# Reshaping a nanobody against a cupin protein

The target was a cupin domain-containing protein from Actinomycetota. Its binding site combined exposed strands, neighbouring loops and a helix near the C-terminus, offering hydrophobic side chains, accessible backbone and scattered charges.

Target sequence: MSRPVVVVEPGQGHRFGNVEFLARTTDTPFFNLGIVTLGPGQGVERHVHRAEDDSFLVLDGTLSVTLGEDGREVAAGAGTFVLIPDGTPHAIVNNGATDVRILNIHAPGGFDRRIGLR

Starting nanobody (VHH): EVQLVESGGRLVRTGGSLRLSCAASGDTSRINIMGWFRQAPGKEREVVAEIDLKYPRTWHADFVKGRFTISRDNAKNTVYLQMNSLKPEDTAVYYCAAFNFSGGFFAIAHWGQGTQVTVSS

Structure prediction before any mutation:
């Protein structure tokens, strides 16, 4: 059982709300990869993933990231990569006045299913 | 709660046209994106088109480009899908989706019940 090669032209990812999936669970079991747009005030509250690494590369803007048990704060500007291993508490928010765009990777797959794409 | 009601699905001939509509009601203050998705039996649900309700921006899947157009009514939380040059492979249940931005997480999708489009040869 072989999977087809995936080539996504600019802007032609599988859109689902504020995510443009470039690779998702139907393409590979190993990760989901998408471009995420976060408007001012949008983000995710402090939480922990189980059996999943979460990572992102900031494409535009600056994210406020809170990491670990001690709540270390990082202002992640464009070009910054953050890898959040499973079990690491974290929170992410766009505290700015304009949209933030990130290239987001969840590994293994299944993130698309969790946000409701069937 | 948000409720979505699709309408307009029916049987049409190859080459024909059809207009779907989706009315959103309830607490729609946090709905920033709406879209059309379709699902044929035994297949994954796939995005057809999306429209941003805050900015004049639309997106259409390559397989419908030039044939389908998503639009909205400015006075209502209603979106439309104009479907032209219909082909048998467009046969599917078409679902309206609304993406609720609550400020804490990724957008939550609300789904309509679906409306059947059947394109005969």
């Amino acid at each position: 059982m072989s999977r087809p090669v995936v080539v996504v032209e600019p802007g032609q990812g599988h859109r689902f709300g504020n995510v443009e999936f470039l690779a998702r669970t139907t393409d590979t079991p190993f990760f989901n990869l998408g471009i995420v747009t976060l408007g001012p005030g949008q983000g995710v509250e402090r939480h922990v993933h189980r059996a999943e690494d979460d990572s992102f590369l900031v494409l535009d803007g600056t994210l406020s990231v809170t990491l670990g048990e001690d709540g270390r704060e990082v202002a992640a500007g464009a070009g910054t990569f953050v890898l959040i291993p499973d079990g690491t508490p974290h929170a992410i928010v766009n505290n700015g006045a304009t949209d933030v765009r990130i290239l987001n990777i969840h590994a293994p797959g299944g993130f698309d299913r969790r946000i409701g794409l069937r | 709660e948000v409720q979505l009601v699709e309408s307009g699905g029916r049987l049409v001939r190859t080459g024909g046209s059809l207009r779907l509509s989706c009315a959103a009601s309830g607490d729609t203050s946090r709905i920033n994106i709406m879209g059309w998705f379709r699902q044929a039996p035994g297949k994954e649900r796939e995005v057809v088109a999306e429209i941003d309700l805050k900015y004049p921006r639309t997106w259409h899947a390559d397989f419908v480009k030039g044939r389908f157009t998503i639009s909205r009514d400015n006075a209502k939380n209603t979106v439309y899908l104009q479907m032209n040059s219909l082909k048998p492979e467009d046969t599917a249940v078409y679902y309206c989706a609304a993406f609720n931005f609550s400020g804490g997480f990724f957008a939550i999708a609300h789904w309509g019940q679906g409306t059947q489009v059947t394109v005969s040869s």

All structures and binding changes here were computed from modelled interfaces, not measured. Numbering is sequential along each chain, rather than following an antibody scheme. Target residues are labelled as such, and all others belong to the nanobody. Each mutant was built from, and compared with, the parent sequence, meaning the best design up to that point.

## 1. p.Phe99Ile/p.Gly104Pro

The CDR3 replacements p.Phe99Ile/p.Gly104Pro were expected to reduce affinity sharply. Phe99 had rested against target Phe16 and Gly17, while Gly104 only grazed target Gly43 and Val44. The mutant could not be placed reliably, so lost aromatic packing and a stiffened loop were only possible explanations.

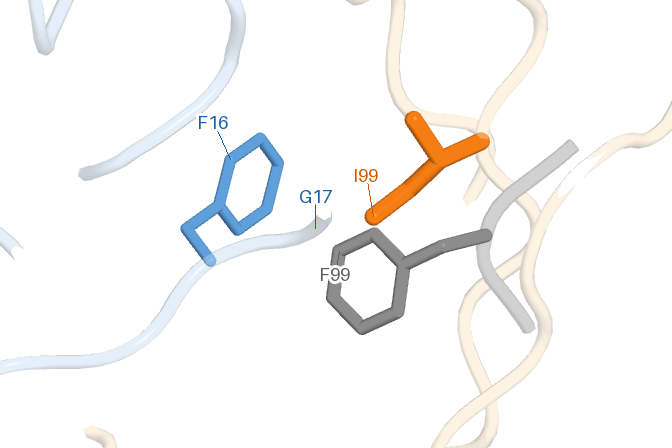
The p.Phe99Ile replacement, with the old side chain in gray, the new one in orange, and target Phe16 and Gly17 in blue. In every panel, a dashed line is a polar contact in that particular model; the text goes by what most predictions agree on, which may be fewer bonds.

## 2. p.Tyr55Arg/p.Ser102Arg

Introducing p.Tyr55Arg/p.Ser102Arg was expected to enhance affinity. In CDR2, Tyr55 had lacked a stable partner, whereas the long, positively charged Arg55 formed a salt bridge with target Asp99. Position 102 made no lasting contact before or after, making the bridge the likelier cause, although it was not tested alone. This mutant became the parent sequence.

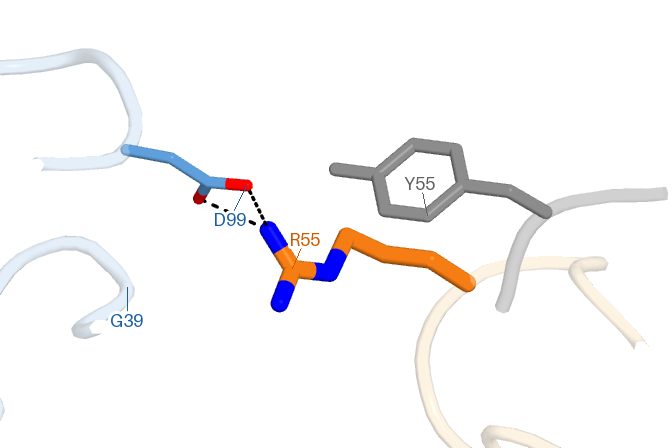
The p.Tyr55Arg replacement with target Gly39 and Asp99.

## 3. p.Phe99Ile/p.Phe105Pro

With p.Phe99Ile/p.Phe105Pro, a large reduction in affinity was expected. Ile99 still touched target Phe16 but no longer Gly17. Phe105 had packed among target Val36, Leu38, Val44, Ile92 and Ile102, its backbone hydrogen-bonding to target Asn18 and Gly43; Pro105 engaged target His47 instead. The nanobody also shifted, and framework Glu44 switched its salt bridge from target Arg113 to Arg24.

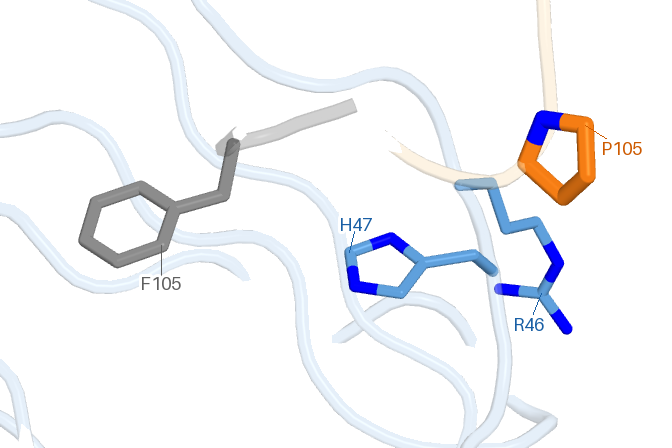
The p.Phe105Pro replacement near target Arg46 and His47, with the old binder overlaid on the new pose.

## 4. p.Arg55Leu/p.Ile108Tyr

The pair p.Arg55Leu/p.Ile108Tyr was expected to reduce affinity greatly. Leucine lacked the charge that had linked Arg55 to target Asp99, and tyrosine added bulk where Ile108 had met target Ile115. Either could have mattered, but no dependable binding geometry emerged.

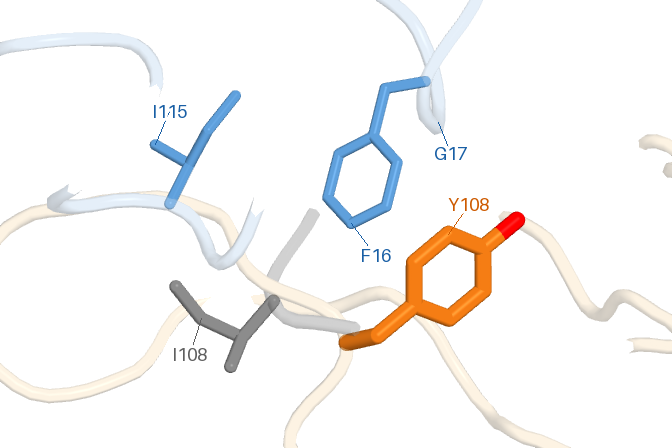
The p.Ile108Tyr replacement with target Phe16, Gly17 and Ile115.

## 5. p.Arg55His/p.Phe99Tyr

Expected affinity fell steeply with p.Arg55His/p.Phe99Tyr, and the mutant's placement was uncertain. Histidine, shorter and mostly neutral, was probably a poor partner for target Asp99. Tyrosine preserved the ring at position 99, but its hydroxyl may have fitted badly beside target Phe16 and Gly17.

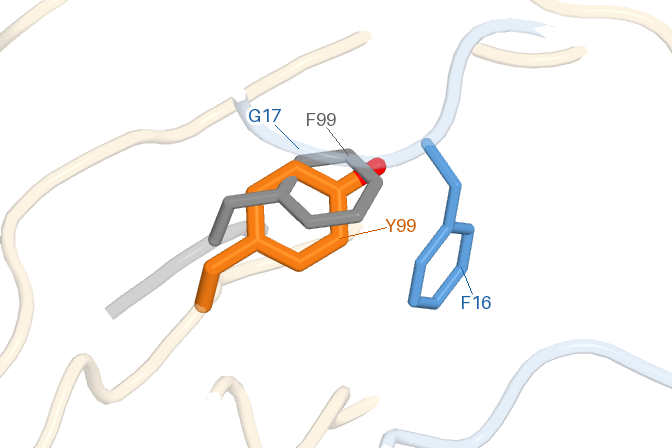
The p.Phe99Tyr replacement beside target Phe16 and Gly17.

## 6. p.Glu50Tyr/p.Phe106Leu

Combining p.Glu50Tyr/p.Phe106Leu was expected to reduce affinity substantially. Glu50 in CDR2 had lain against target Arg15 and Phe16 and hydrogen-bonded to the backbone of target Gly17. Phe106 had contacted target Val19, Val36, His106, Phe111 and Ile115. Tyrosine may have crowded the polar contact, but the modelled complex was too uncertain to tell.

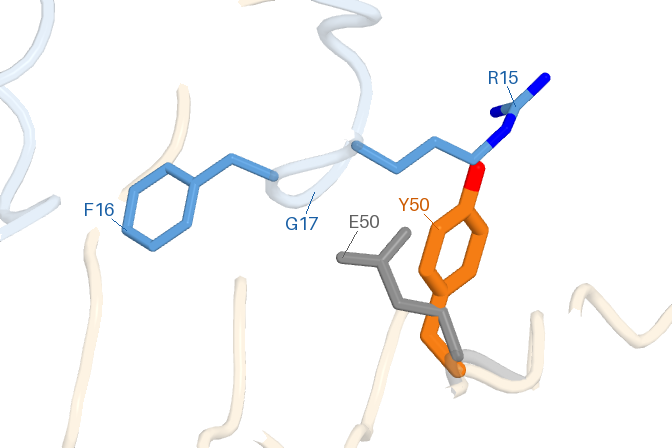
The p.Glu50Tyr replacement near target Arg15, Phe16 and Gly17, with the mutant overlaid on the earlier pose.

## 7. p.Phe105Pro/p.Phe106Glu

The adjacent replacements p.Phe105Pro/p.Phe106Glu were expected to enhance affinity. Both rings gave up extensive hydrophobic packing: Pro105 settled against target Val44 and His47, and Glu106 found no consistent partner. Arg57 also lost a salt bridge to target Asp99.

In exchange, Phe101 reached target Leu38 and paired its backbone with target Gly43, while framework Phe37 met target Leu117. The benefit may therefore have come from reseating CDR3. Pro105 had also appeared in mutant 3, so the accompanying replacement evidently mattered. Both changes entered the parent sequence.

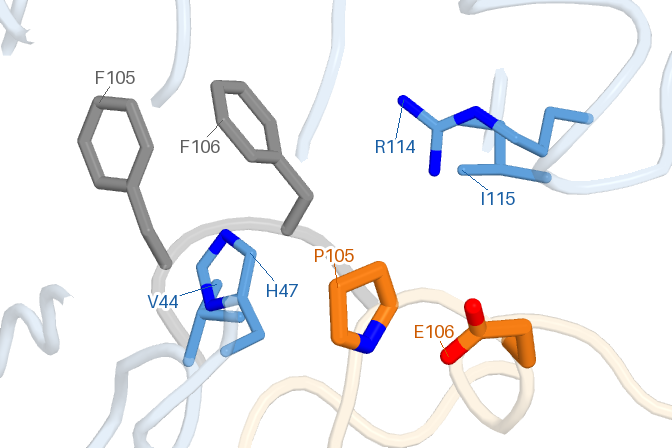
The p.Phe105Pro/p.Phe106Glu replacements near target Val44, His47, Arg114 and Ile115, with the old binder overlaid on the new pose.

## 8. p.Ile33Tyr/p.Gly103Arg

A marked reduction in affinity was expected from p.Ile33Tyr/p.Gly103Arg. In CDR1, Tyr33 touched target Gly17 and Asn18 just as isoleucine had. Arg103, however, lost glycine's backbone hydrogen bond to target Glu45 and merely brushed the surface. Backbone bonds from Phe101 to target Gly43 and from Gly104 to target Glu45 also disappeared, suggesting that glycine's flexibility had helped align the chains.

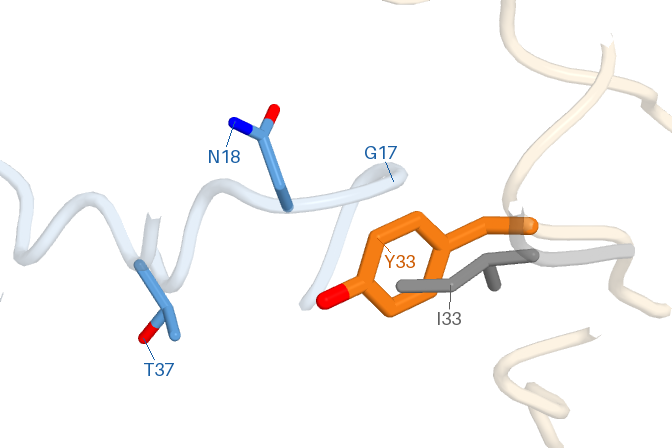
The p.Ile33Tyr replacement with target Gly17, Asn18 and Thr37.

## 9. p.Ile33Tyr/p.Phe101Ile

The replacements p.Ile33Tyr/p.Phe101Ile were expected to reduce affinity severely. Tyr33 again kept the same partners. Ile101 retained target Asn18 but lost phenylalanine's packing against target Val19, Val36 and Leu38, along with the backbone bond to target Gly43. Gly104 and Pro105 also lost contacts, consistent with a loosened loop.

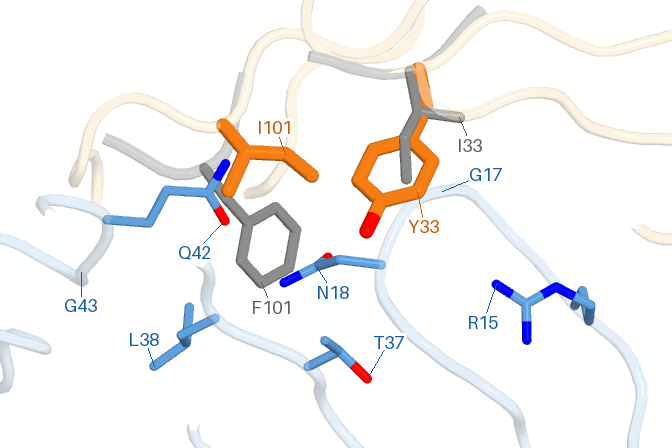
The p.Ile33Tyr/p.Phe101Ile replacements with target residues including Gly17, Asn18, Leu38 and Gly43.

## 10. p.Phe101Leu/p.Gly103Val

For p.Phe101Leu/p.Gly103Val, the expectation was reduced affinity. Leu101 touched target Asn18 and Gln42, leaving the hydrophobic patch, and Val103 only skimmed the target. Their backbone bonds to target Gly43 and Glu45 were gone. New contacts, including Ile108 against target Ile115, apparently did not compensate.

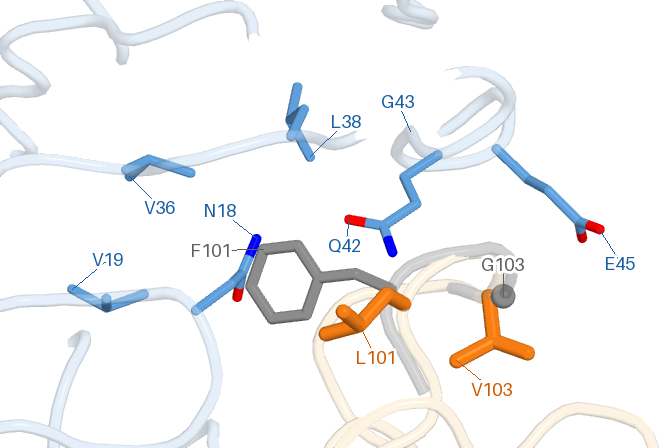
The p.Phe101Leu/p.Gly103Val replacements with target residues including Asn18, Gln42, Gly43 and Glu45.

## 11. p.Phe99Ser/p.Phe101His

Making p.Phe99Ser/p.Phe101His was expected to reduce affinity heavily. Serine removed the ring beside target Phe16, and histidine brought polarity to a position facing target Val19, Val36 and Leu38. Poorer hydrophobic packing was plausible, though there was no trustworthy complex to inspect.

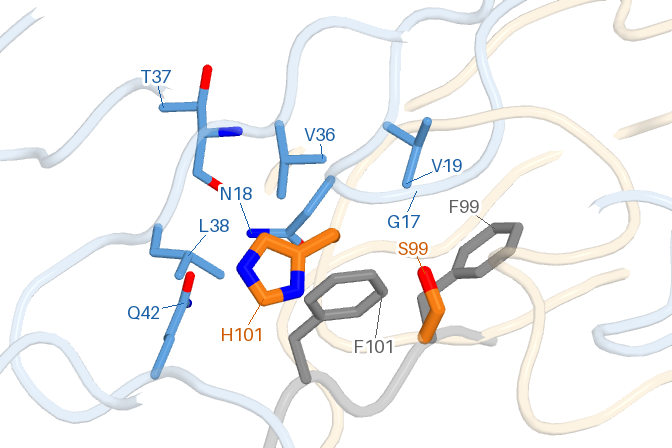
The p.Phe99Ser/p.Phe101His replacements near target Gly17, Val19, Val36 and Leu38, with the mutant overlaid on the earlier pose.

## 12. p.Arg102Asn/p.Gly104Ala

Enhanced affinity was expected from p.Arg102Asn/p.Gly104Ala. Arg102 had by now acquired a hydrogen bond to the backbone of target Gly41. The compact amide of Asn102 kept it, added another to the backbone of target Gly43 and nestled against target Gln42. Ala104 exchanged glycine's backbone bond to target Glu45 for packing against that residue.

Pro105 reached target Phe111 and Ile108 met target Phe16, while Phe101 left target Asn18 and Leu38. A closer fit along the strand may explain the gain, and the pair was carried forward.

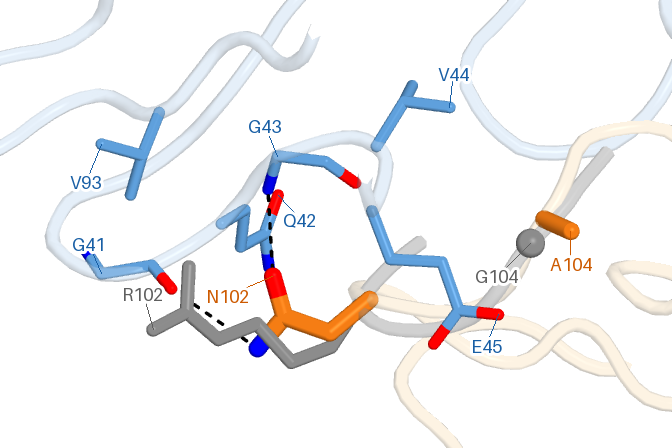
The p.Arg102Asn/p.Gly104Ala replacements with target Gly41 through Glu45 and Val93.

## 13. p.Ala104Pro/p.Ile108Gln

Affinity was expected to remain about the same with p.Ala104Pro/p.Ile108Gln. Proline leaned on target Glu45 as alanine had. Gln108 traded packing against target Phe16 for a hydrogen bond to the backbone of target Gly43, and Glu106 gained a salt bridge with target Arg114. These changes seemed to balance, and the parent sequence was retained.

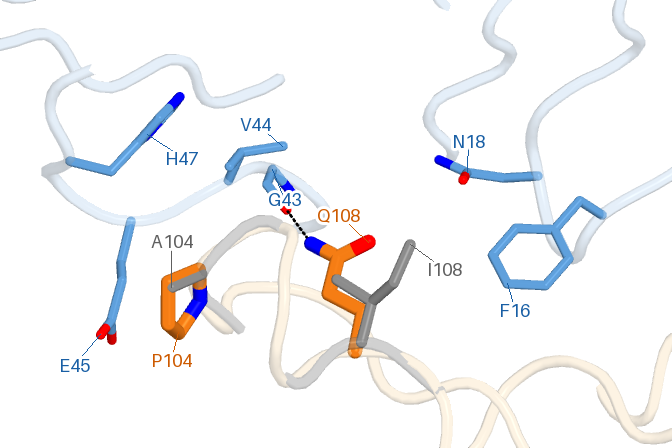
The p.Ala104Pro/p.Ile108Gln replacements with target residues including Phe16, Gly43 and Glu45.

## 14. p.Ile33Tyr/p.Phe99Ile

Together, p.Ile33Tyr/p.Phe99Ile were expected to reduce affinity sharply. Yet Tyr33 still met target Gly17 and Asn18, and Ile99 still met target Phe16 and Gly17, so the local contacts did not explain the drop. Farther away, framework Val47 lost its backbone bond to target His14 and its packing against target Arg15.

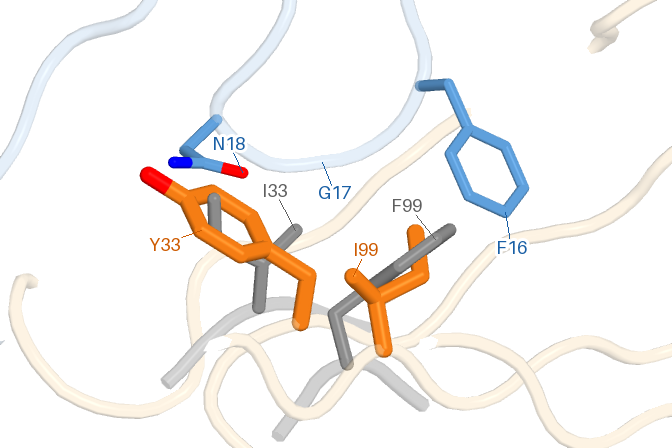
The p.Ile33Tyr/p.Phe99Ile replacements beside target Phe16, Gly17 and Asn18.

## 15. p.Arg55His/p.Phe99Asn

The p.Arg55His/p.Phe99Asn mutant had a much lower expected affinity. His55 did not maintain the salt bridge to target Asp99, and the small, polar Asn99 touched target Gly17 but not Phe16. Both losses could have contributed, as could the separation of Pro105 from target Phe111.

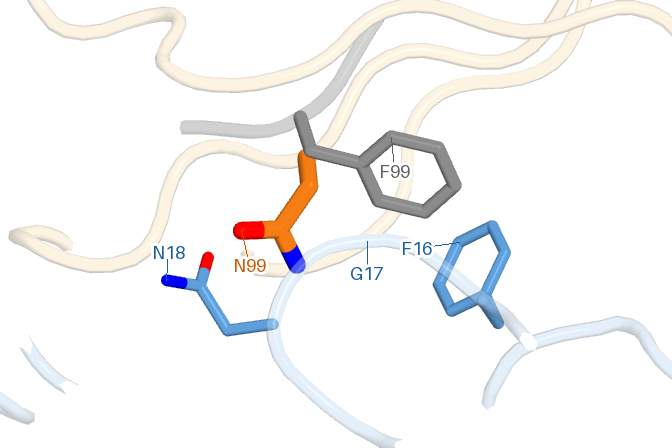
The p.Phe99Asn replacement with target Phe16, Gly17 and Asn18.

## 16. p.Phe101Ile/p.Asn102Lys

The pair p.Phe101Ile/p.Asn102Lys was expected to leave affinity essentially unchanged. Ile101 preserved the packing against target Gln42 and the backbone bond to target Gly43. Lys102 swapped asparagine's hydrogen bonds for packing against target Gly43 and Val93. Compared with mutant 9, isoleucine may have cost less because Phe101 had already left the hydrophobic patch, although Tyr33 was also absent. The parent sequence stayed in place.

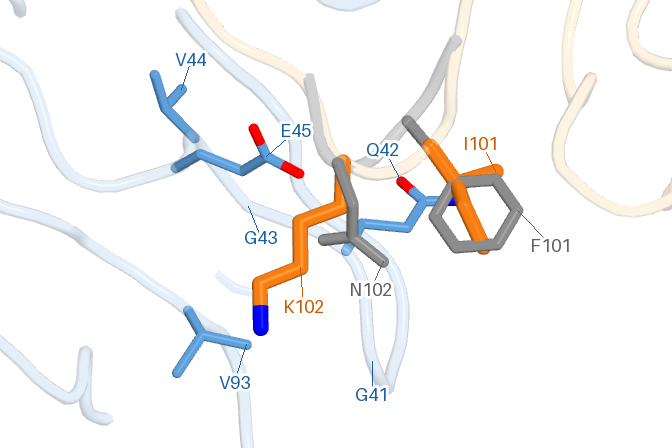
The p.Phe101Ile/p.Asn102Lys replacements with target Gly41 through Glu45 and Val93.

## What this target wants from a binder

The best design was mutant 12, with a confidently modelled interface and far higher predicted affinity than the start. Its accumulated replacements were p.Tyr55Arg/p.Ser102Asn/p.Gly104Ala/p.Phe105Pro/p.Phe106Glu.

Final sequence: EVQLVESGGRLVRTGGSLRLSCAASGDTSRINIMGWFRQAPGKEREVVAEIDLKRPRTWHADFVKGRFTISRDNAKNTVYLQMNSLKPEDTAVYYCAAFNFNGAPEAIAHWGQGTQVTVSS

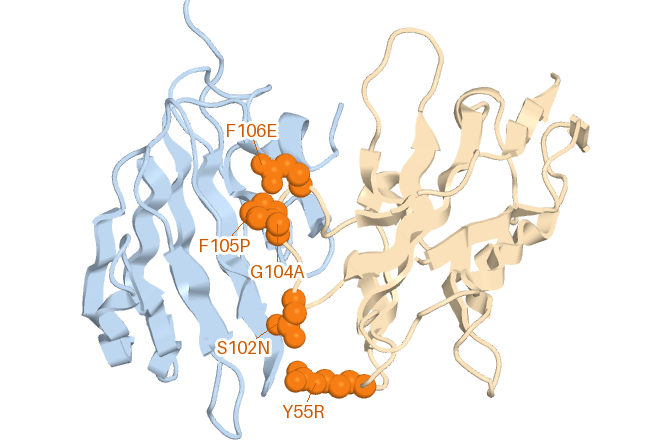
The final complex, with the target in pale blue, the nanobody in pale orange and side chains that differ from the start as orange spheres.

The predictions favored a hydrophobic surround for target Phe16, supplied by Phe37, Phe99, Ile108, Ala109 and Trp111. Complementary charges flanked it: Arg55 met target Asp99, Glu50 met target Arg15, and Glu44 met target Arg24 and Arg113.

They also favored a CDR3 lying along target Gly41 through Glu45, with backbone bonds from position 101 and Gly103, an amide or lysine at 102, alanine or proline at 104, and Pro105 paired with Glu106. That arrangement outperformed the large aromatic side chains originally at 105 and 106.

The changes to avoid were replacing Phe99, putting tyrosine at 33, enlarging Gly103 and removing the charge at 55. Each consistently accompanied lower predicted affinity, though always alongside another replacement, so their individual costs remained inferences.